Shaping a minibinder for a Collinsella acetyltransferase

A loop tryptophan, with a proline beside it, was the landmark of this site on a GNAT family acetyltransferase from Collinsella. The surrounding surface offered helical isoleucines, acidic side chains and exposed backbone to a 64-residue minibinder. Every structure and outcome described here was computed, and none was measured.

Target sequence, possibly one domain of the protein: MELISKRLILRPWLDSDAPALYNLARNPKVGPAAGWPAHESVEQSLDILCNILRGPEQYAITLRDTGELIGAIGLKTREDCPYLPSDNDYSVGYWIGEEHWGHGYAPEALERLIEHARVDLKAHTIWADHFICNEKSHRVMEKCGLLPVRTDISDAVGPDGSRETLIMRHDLR

Starting binder: MRRKRYYVLFFQKDGRMKLVPVDVTEDELREEIRRVLRERGLNVKEVWVGRNGFFRRLRIELPR

Each mutant was made from the best design so far, the incumbent, and compared with it. Mutations were always in the binder.

The first mutation, Tyr7→His, changed a first-strand residue that lay against the target's helical Asn51 and Ile52. The mutant ranked level with the starting design, which remained the incumbent. Histidine kept both contacts and added a hydrogen bond to the Asn51 backbone, so either ring seemed adequate here.

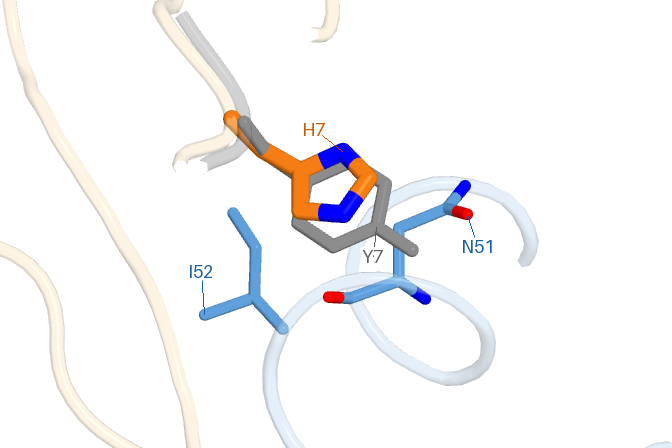
Tyr7→His beside target Asn51 and Ile52, with the old side chain gray, the new one orange and target residues blue. The close-ups each come from a single predicted structure, whose polar contacts are dashed; the discussion ignores those that don't recur across predictions.

Arg59→Leu replaced a loop arginine that sat near another positive charge, the target's Arg163. The ranking hardly moved, and the mutation was set aside. Leucine only grazed target Asp155 and Val157. Removing the like charge was apparently not enough on its own.

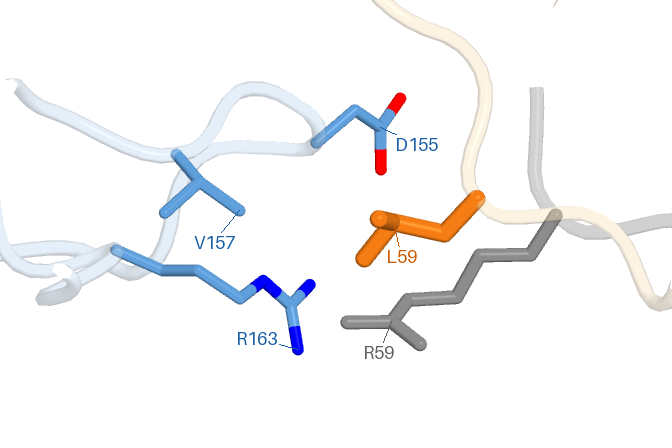
Arg59→Leu with target Asp155, Val157 and Arg163.

In the binder's third strand, Arg51→Thr removed a side chain that formed salt bridges with target Glu79 and Asp80 and leaned on the latter. This was computed to be unfavorable. The mutant could not be placed reliably on the target, plausibly because short, neutral threonine could not engage the acidic pair.

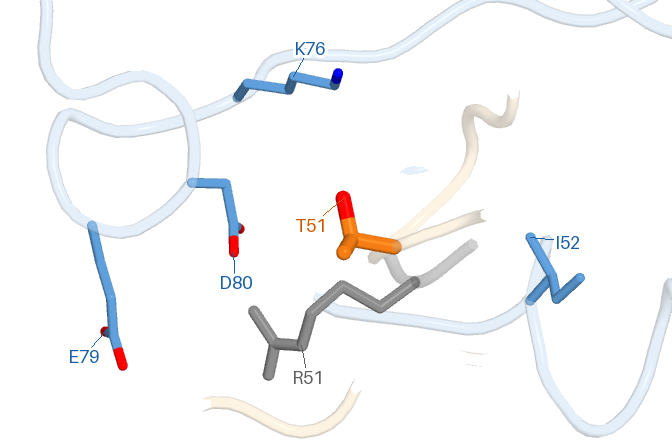
Arg51→Thr with target Ile52, Lys76, Glu79 and Asp80.

Phe54→Leu altered a fourth-strand ring that rested on the target's Lys76. It ranked lower than the incumbent. No dependable bound arrangement emerged, so the reason was uncertain, although a branched side chain may have fitted less well than a flat ring.

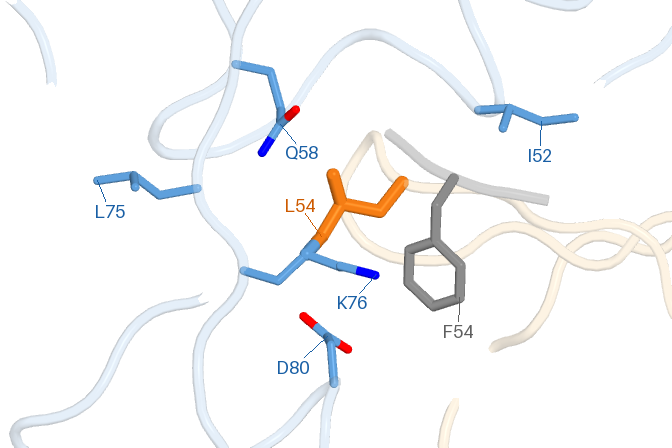
Phe54→Leu among target Ile52, Gln58, Leu75, Lys76 and Asp80.

Arg59→Ala returned to the arginine near target Arg163. The mutation was computed to be favorable, and the mutant became the incumbent. Alanine nestled against Arg163 and made a backbone hydrogen bond with the backbone of target Asp155, while the binder's Arg57 gained contact with target Val157. Since leucine had also removed the charge without benefit, small size probably mattered, letting the two main chains approach.

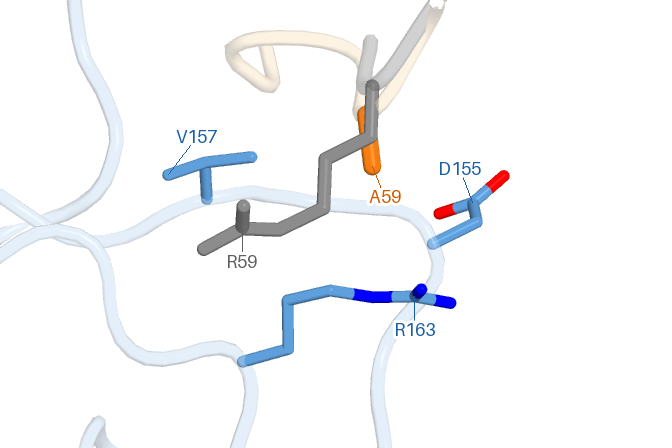
Arg59→Ala with target Asp155, Val157 and Arg163, the old binder laid onto the new pose.

Phe54→Met changed a ring that now covered the target's strand residues Gly74, Leu75, Lys76 and Gly93. This mutant ranked lower. Methionine touched only Lys76, and the salt bridge from binder Arg2 to target Glu79 disappeared. Glycines leave a sheet's backbone uncovered, and a flat aromatic face likely suited that surface better than either methionine or leucine.

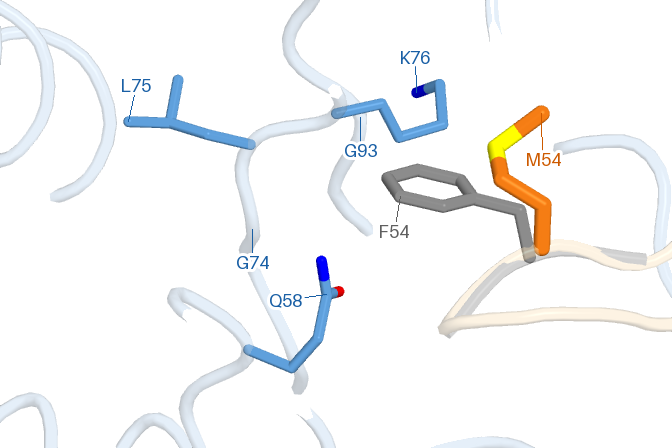
Phe54→Met with target Gln58, Gly74, Leu75, Lys76 and Gly93.

Leu9→Asn put an amide in the first strand, where leucine only brushed target Pro37 and Ile48. It was computed to be strongly unfavorable, and no reliable complex was obtained. Such light contacts did not explain so large a loss. Leucine may have supported the binder's own nonpolar face, where a polar group would be costly to bury.

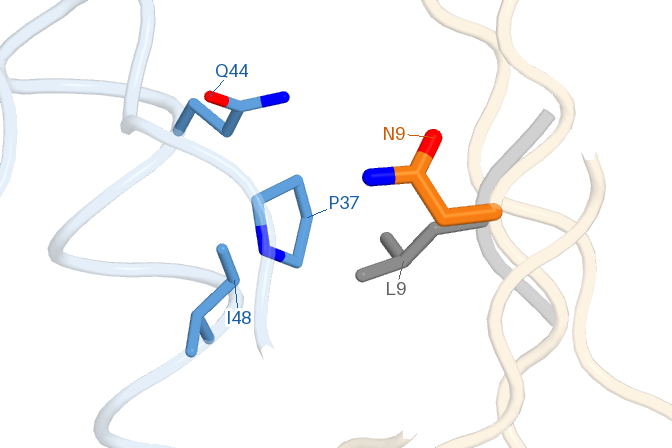
Leu9→Asn near target Pro37, Gln44 and Ile48.

Lys4→Arg exchanged one positive residue for another in the first strand, where lysine donated a hydrogen bond to the backbone of target Glu79. The result ranked lower. Arginine kept that bond and added packing and a salt bridge with Glu79, but binder Arg2 lost its own bridge to the same glutamate. The arginines may have competed, though the contacts did not clearly account for the decline.

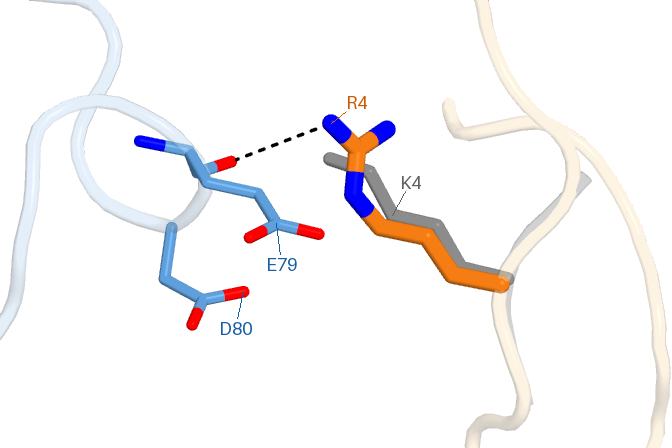
Lys4→Arg beside target Glu79 and Asp80.

In the fourth strand, Phe55→Met replaced a ring lodged against the target's Trp36, Pro37, Ile48 and Ile52. The mutant ranked higher, and Met55 was carried forward with Ala59. Methionine kept all those partners except Ile48, which binder Leu9 picked up. Binder Leu19 and Arg51 settled against target Asp47 and Asp80, respectively. A slimmer, flexible side chain perhaps let its neighbors seat more closely. The bridge from binder Arg2 to target Glu79 was lost here too, suggesting that it was dispensable.

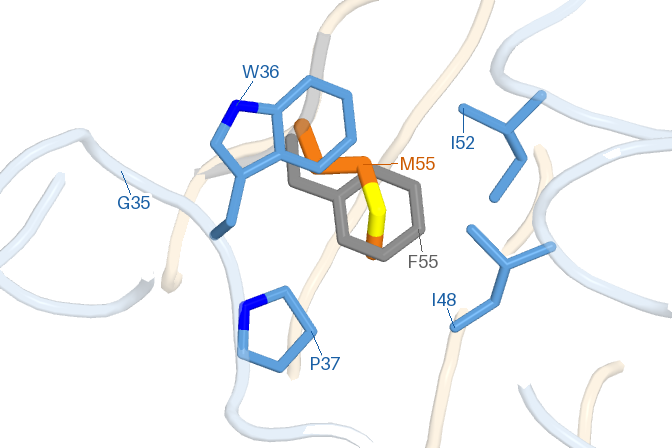
Phe55→Met among target Gly35, Trp36, Pro37, Ile48 and Ile52.

Arg57→Met changed a fourth-strand residue that lay on target Val157 and paired with its backbone. The computed effect was neutral, so arginine stayed. Methionine moved to target Asp155 and Ala156, and binder Arg56 lost its packing and salt bridge with Asp155. Elsewhere, binder Met17 reached target Ile48 while binder Phe11 left target Glu40. Gains and losses seemed to cancel.

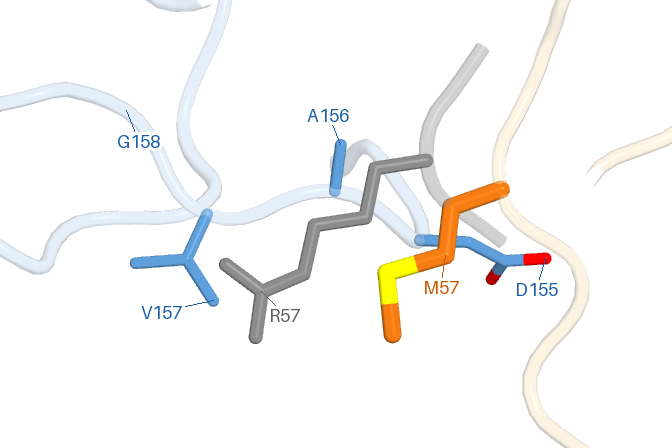
Arg57→Met with target Asp155, Ala156, Val157 and Gly158.

Gly50→Phe added a ring to the third strand, at a point that scarcely reached the target's Ile52. It ranked far lower, with no trustworthy placement of the binder. Glycine's lack of a side chain may have been what left room for the target helix.

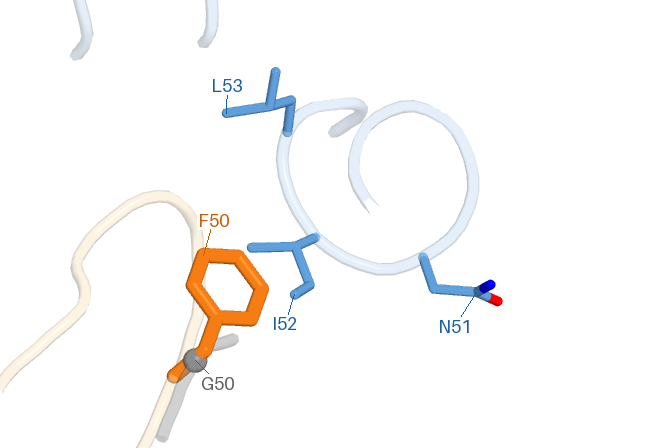
Gly50→Phe beside target Asn51, Ile52 and Leu53.

Gly50→Leu placed an aliphatic side chain at the same glancing contact with target Ile52. This too was computed to be strongly unfavorable, and the bound geometry was again uncertain. Leucine ordinarily packs well with isoleucine, so lack of space was the likelier problem.

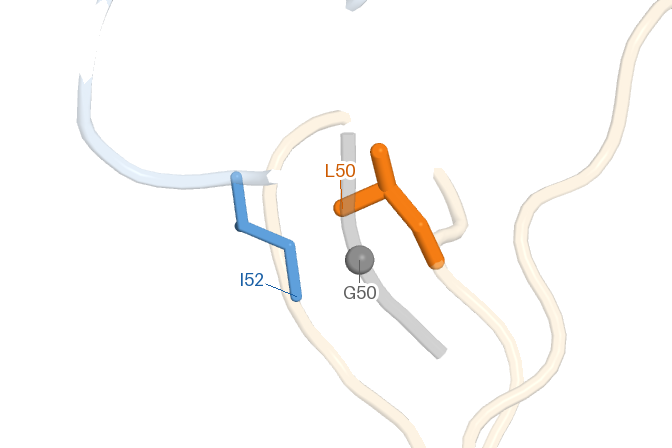
Gly50→Leu beside target Ile52.

Arg51→Tyr revisited the arginine that bridged target Glu79 and Asp80. The mutant ranked below the incumbent. Tyrosine still rested on Asp80 but could form neither salt bridge. A new bridge from binder Lys4 to Asp80, and contact between binder Ala59 and target Asp155, did not compensate. Together with the threonine result, this suggested that the position needed positive charge and not merely bulk.

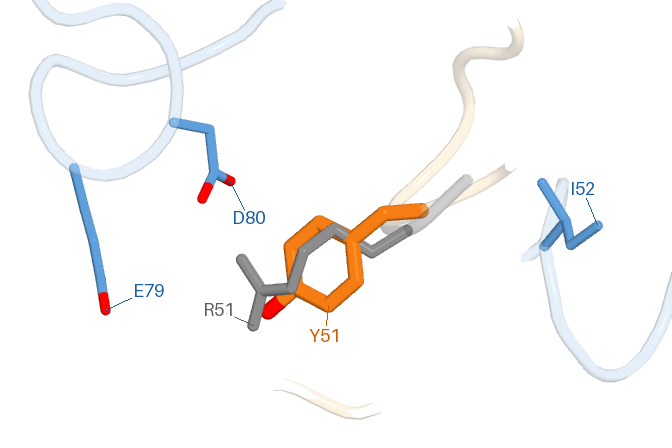
Arg51→Tyr with target Ile52, Glu79 and Asp80.

Trp48→Tyr reduced the size of a third-strand aromatic lying across the target's Gly35, Trp36 and Pro37. It was computed to be favorable and joined Met55 and Ala59 in the incumbent. Tyrosine kept the same partners while its neighbors rearranged. Binder Leu9 moved from target Ile48 to Pro37, and binder Met17 gained target Pro37 and Glu40, which binder Met55 and Phe11 respectively gave up. The smaller ring may have let the sheet fit more comfortably around this loop.

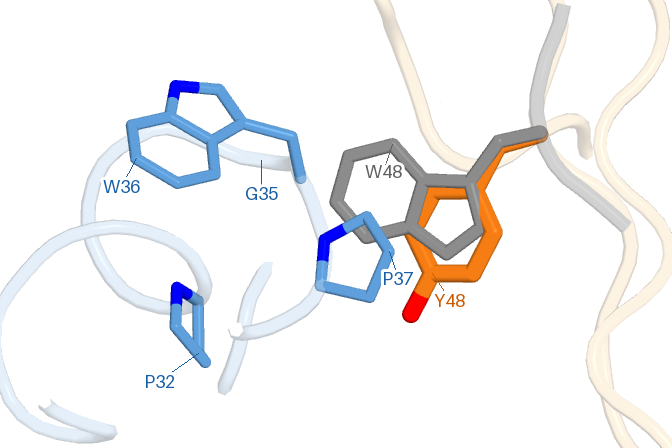
Trp48→Tyr with target Pro32, Gly35, Trp36 and Pro37.

Arg3→Lys concerned a loop residue with no lasting hold on the target. The ranking was essentially unchanged, and the incumbent stood. Lysine found no steady partner either, as expected of a charge-preserving swap outside the interface.

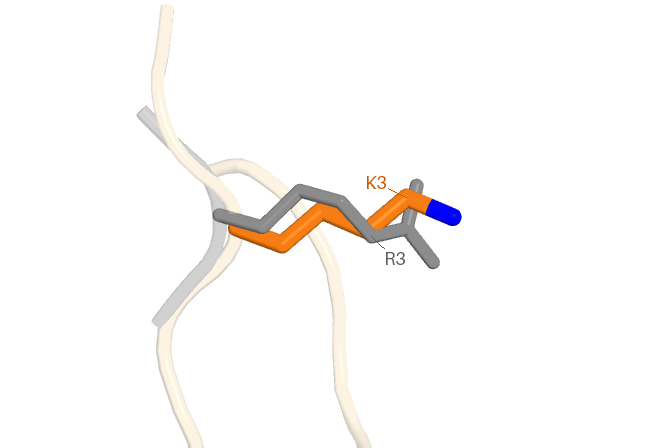
Arg3→Lys, with no target residue close enough to be drawn.

Gly50→Gln introduced a flexible polar side chain where glycine skimmed target Ile52. The mutant ranked far lower. Glutamine lay against Ile52 and hydrogen-bonded to its backbone, and binder Phe11 regained target Glu40. However, binder Leu19 slid from target Asp47 to Asn51 and Ile52, binder Leu9 left target Pro37, and binder Arg51 lost its bridge to target Glu79. As with phenylalanine and leucine, added volume probably disturbed the seating of the sheet.

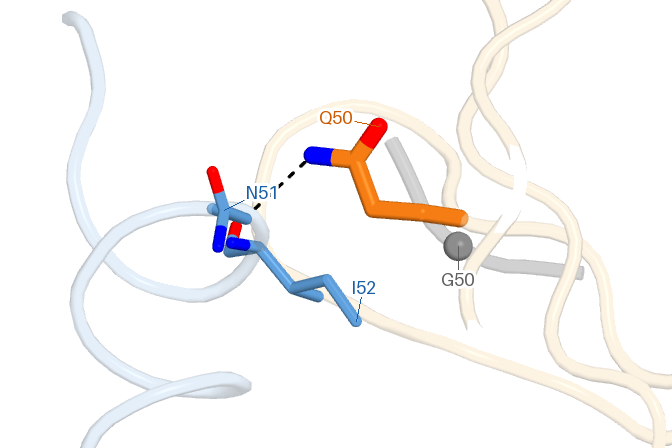
Gly50→Gln beside target Asn51 and Ile52.

Arg57→Tyr replaced an arginine that touched target Val157 and by now made main-chain hydrogen bonds with both Val157 and Gly35. The change was computed to be strongly unfavorable. Tyrosine traded those contacts for target Asp155 and Ala156, and the binder shifted, separating its Met17, Phe54 and Arg56 from their packing partners, target Glu40, Gly74 and Asp155. Methionine had made a similar trade harmlessly in an earlier incumbent, so the rigid ring was perhaps harder to accommodate.

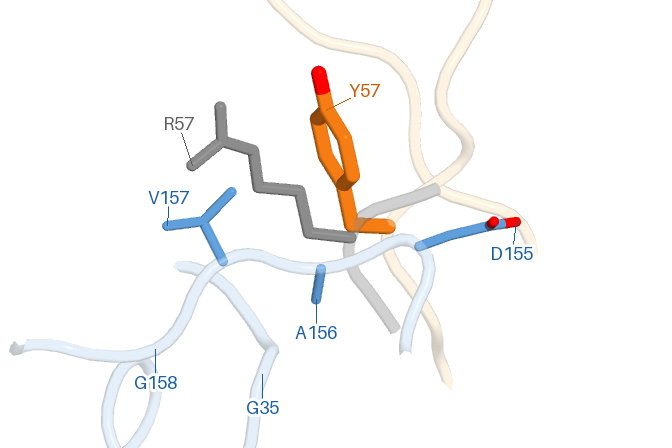
Arg57→Tyr with target Gly35, Asp155, Ala156, Val157 and Gly158.

Lys45→Glu reversed a charge at a third-strand position lacking any persistent target contact. It ranked about the same and was not kept. Glutamate also stayed unengaged, suggesting that charge mattered little there.

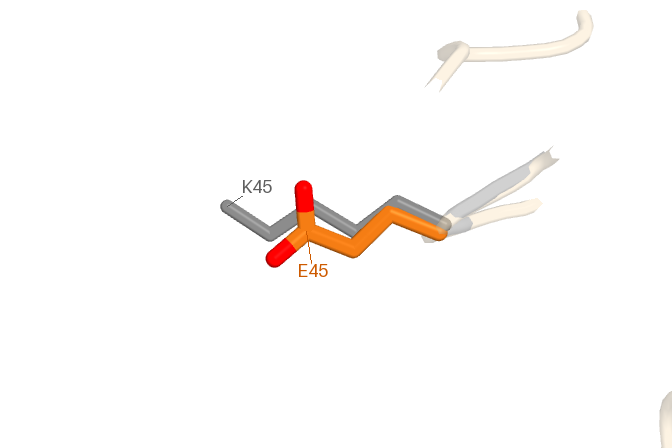
Lys45→Glu, with no target residue near enough to show.

Asn52→Arg changed a binder loop residue that hydrogen-bonded to target Asp80 and, through its own backbone, to target Gln58. It was computed to be neither favorable nor unfavorable, and asparagine remained. Arginine preserved the backbone bond and formed salt bridges with target Glu79 and Asp80. These may have added little because binder Arg51 already served that pair.

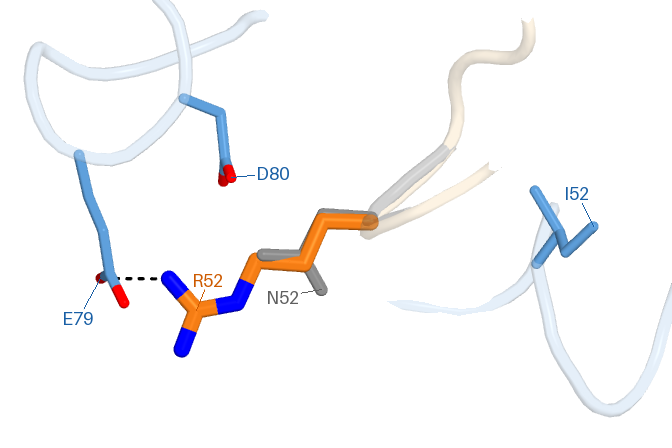
Asn52→Arg with target Ile52, Glu79 and Asp80.

The best design overall combined Arg59→Ala, Phe55→Met and Trp48→Tyr. It ranked far higher than the start, and its interface was predicted with confidence.

Final binder: MRRKRYYVLFFQKDGRMKLVPVDVTEDELREEIRRVLRERGLNVKEVYVGRNGFMRRLAIELPR

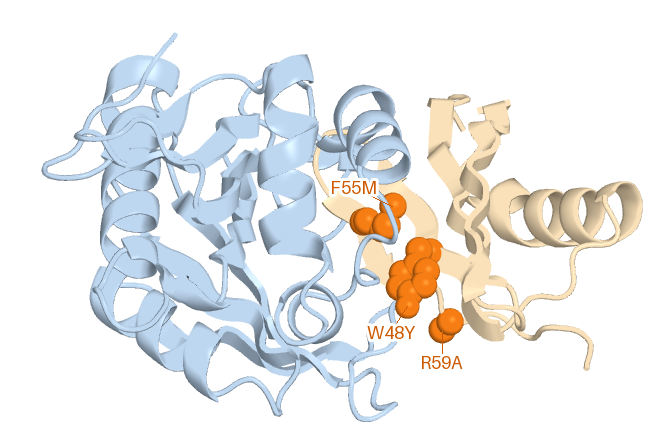
The whole final complex, with the target pale blue, the binder pale orange and the side chains that differ from the start as orange spheres.

The predictions favored a binder sheet that lay close to the target and carried moderately sized nonpolar side chains. Against the target's Trp36 and Pro37 loop, they preferred tyrosine to tryptophan at binder position 48, methionine to phenylalanine at 55, and leucine to asparagine at 9. They favored the ring of binder Phe54 over the target's strand glycines, and the charge of binder Arg51 opposite target Glu79 and Asp80. Along the target loop from Asp155 to Arg163, the preferred binder had a salt bridge from Arg56, backbone pairing from Arg57 and a small alanine at 59.

The largest predicted penalties came from replacing binder Gly50 with larger residues, making position 9 polar, or putting tyrosine at 57. Extra salt bridges to the target's acidic pair brought no predicted gain, whereas every retained mutation made a side chain smaller while preserving or creating close contact.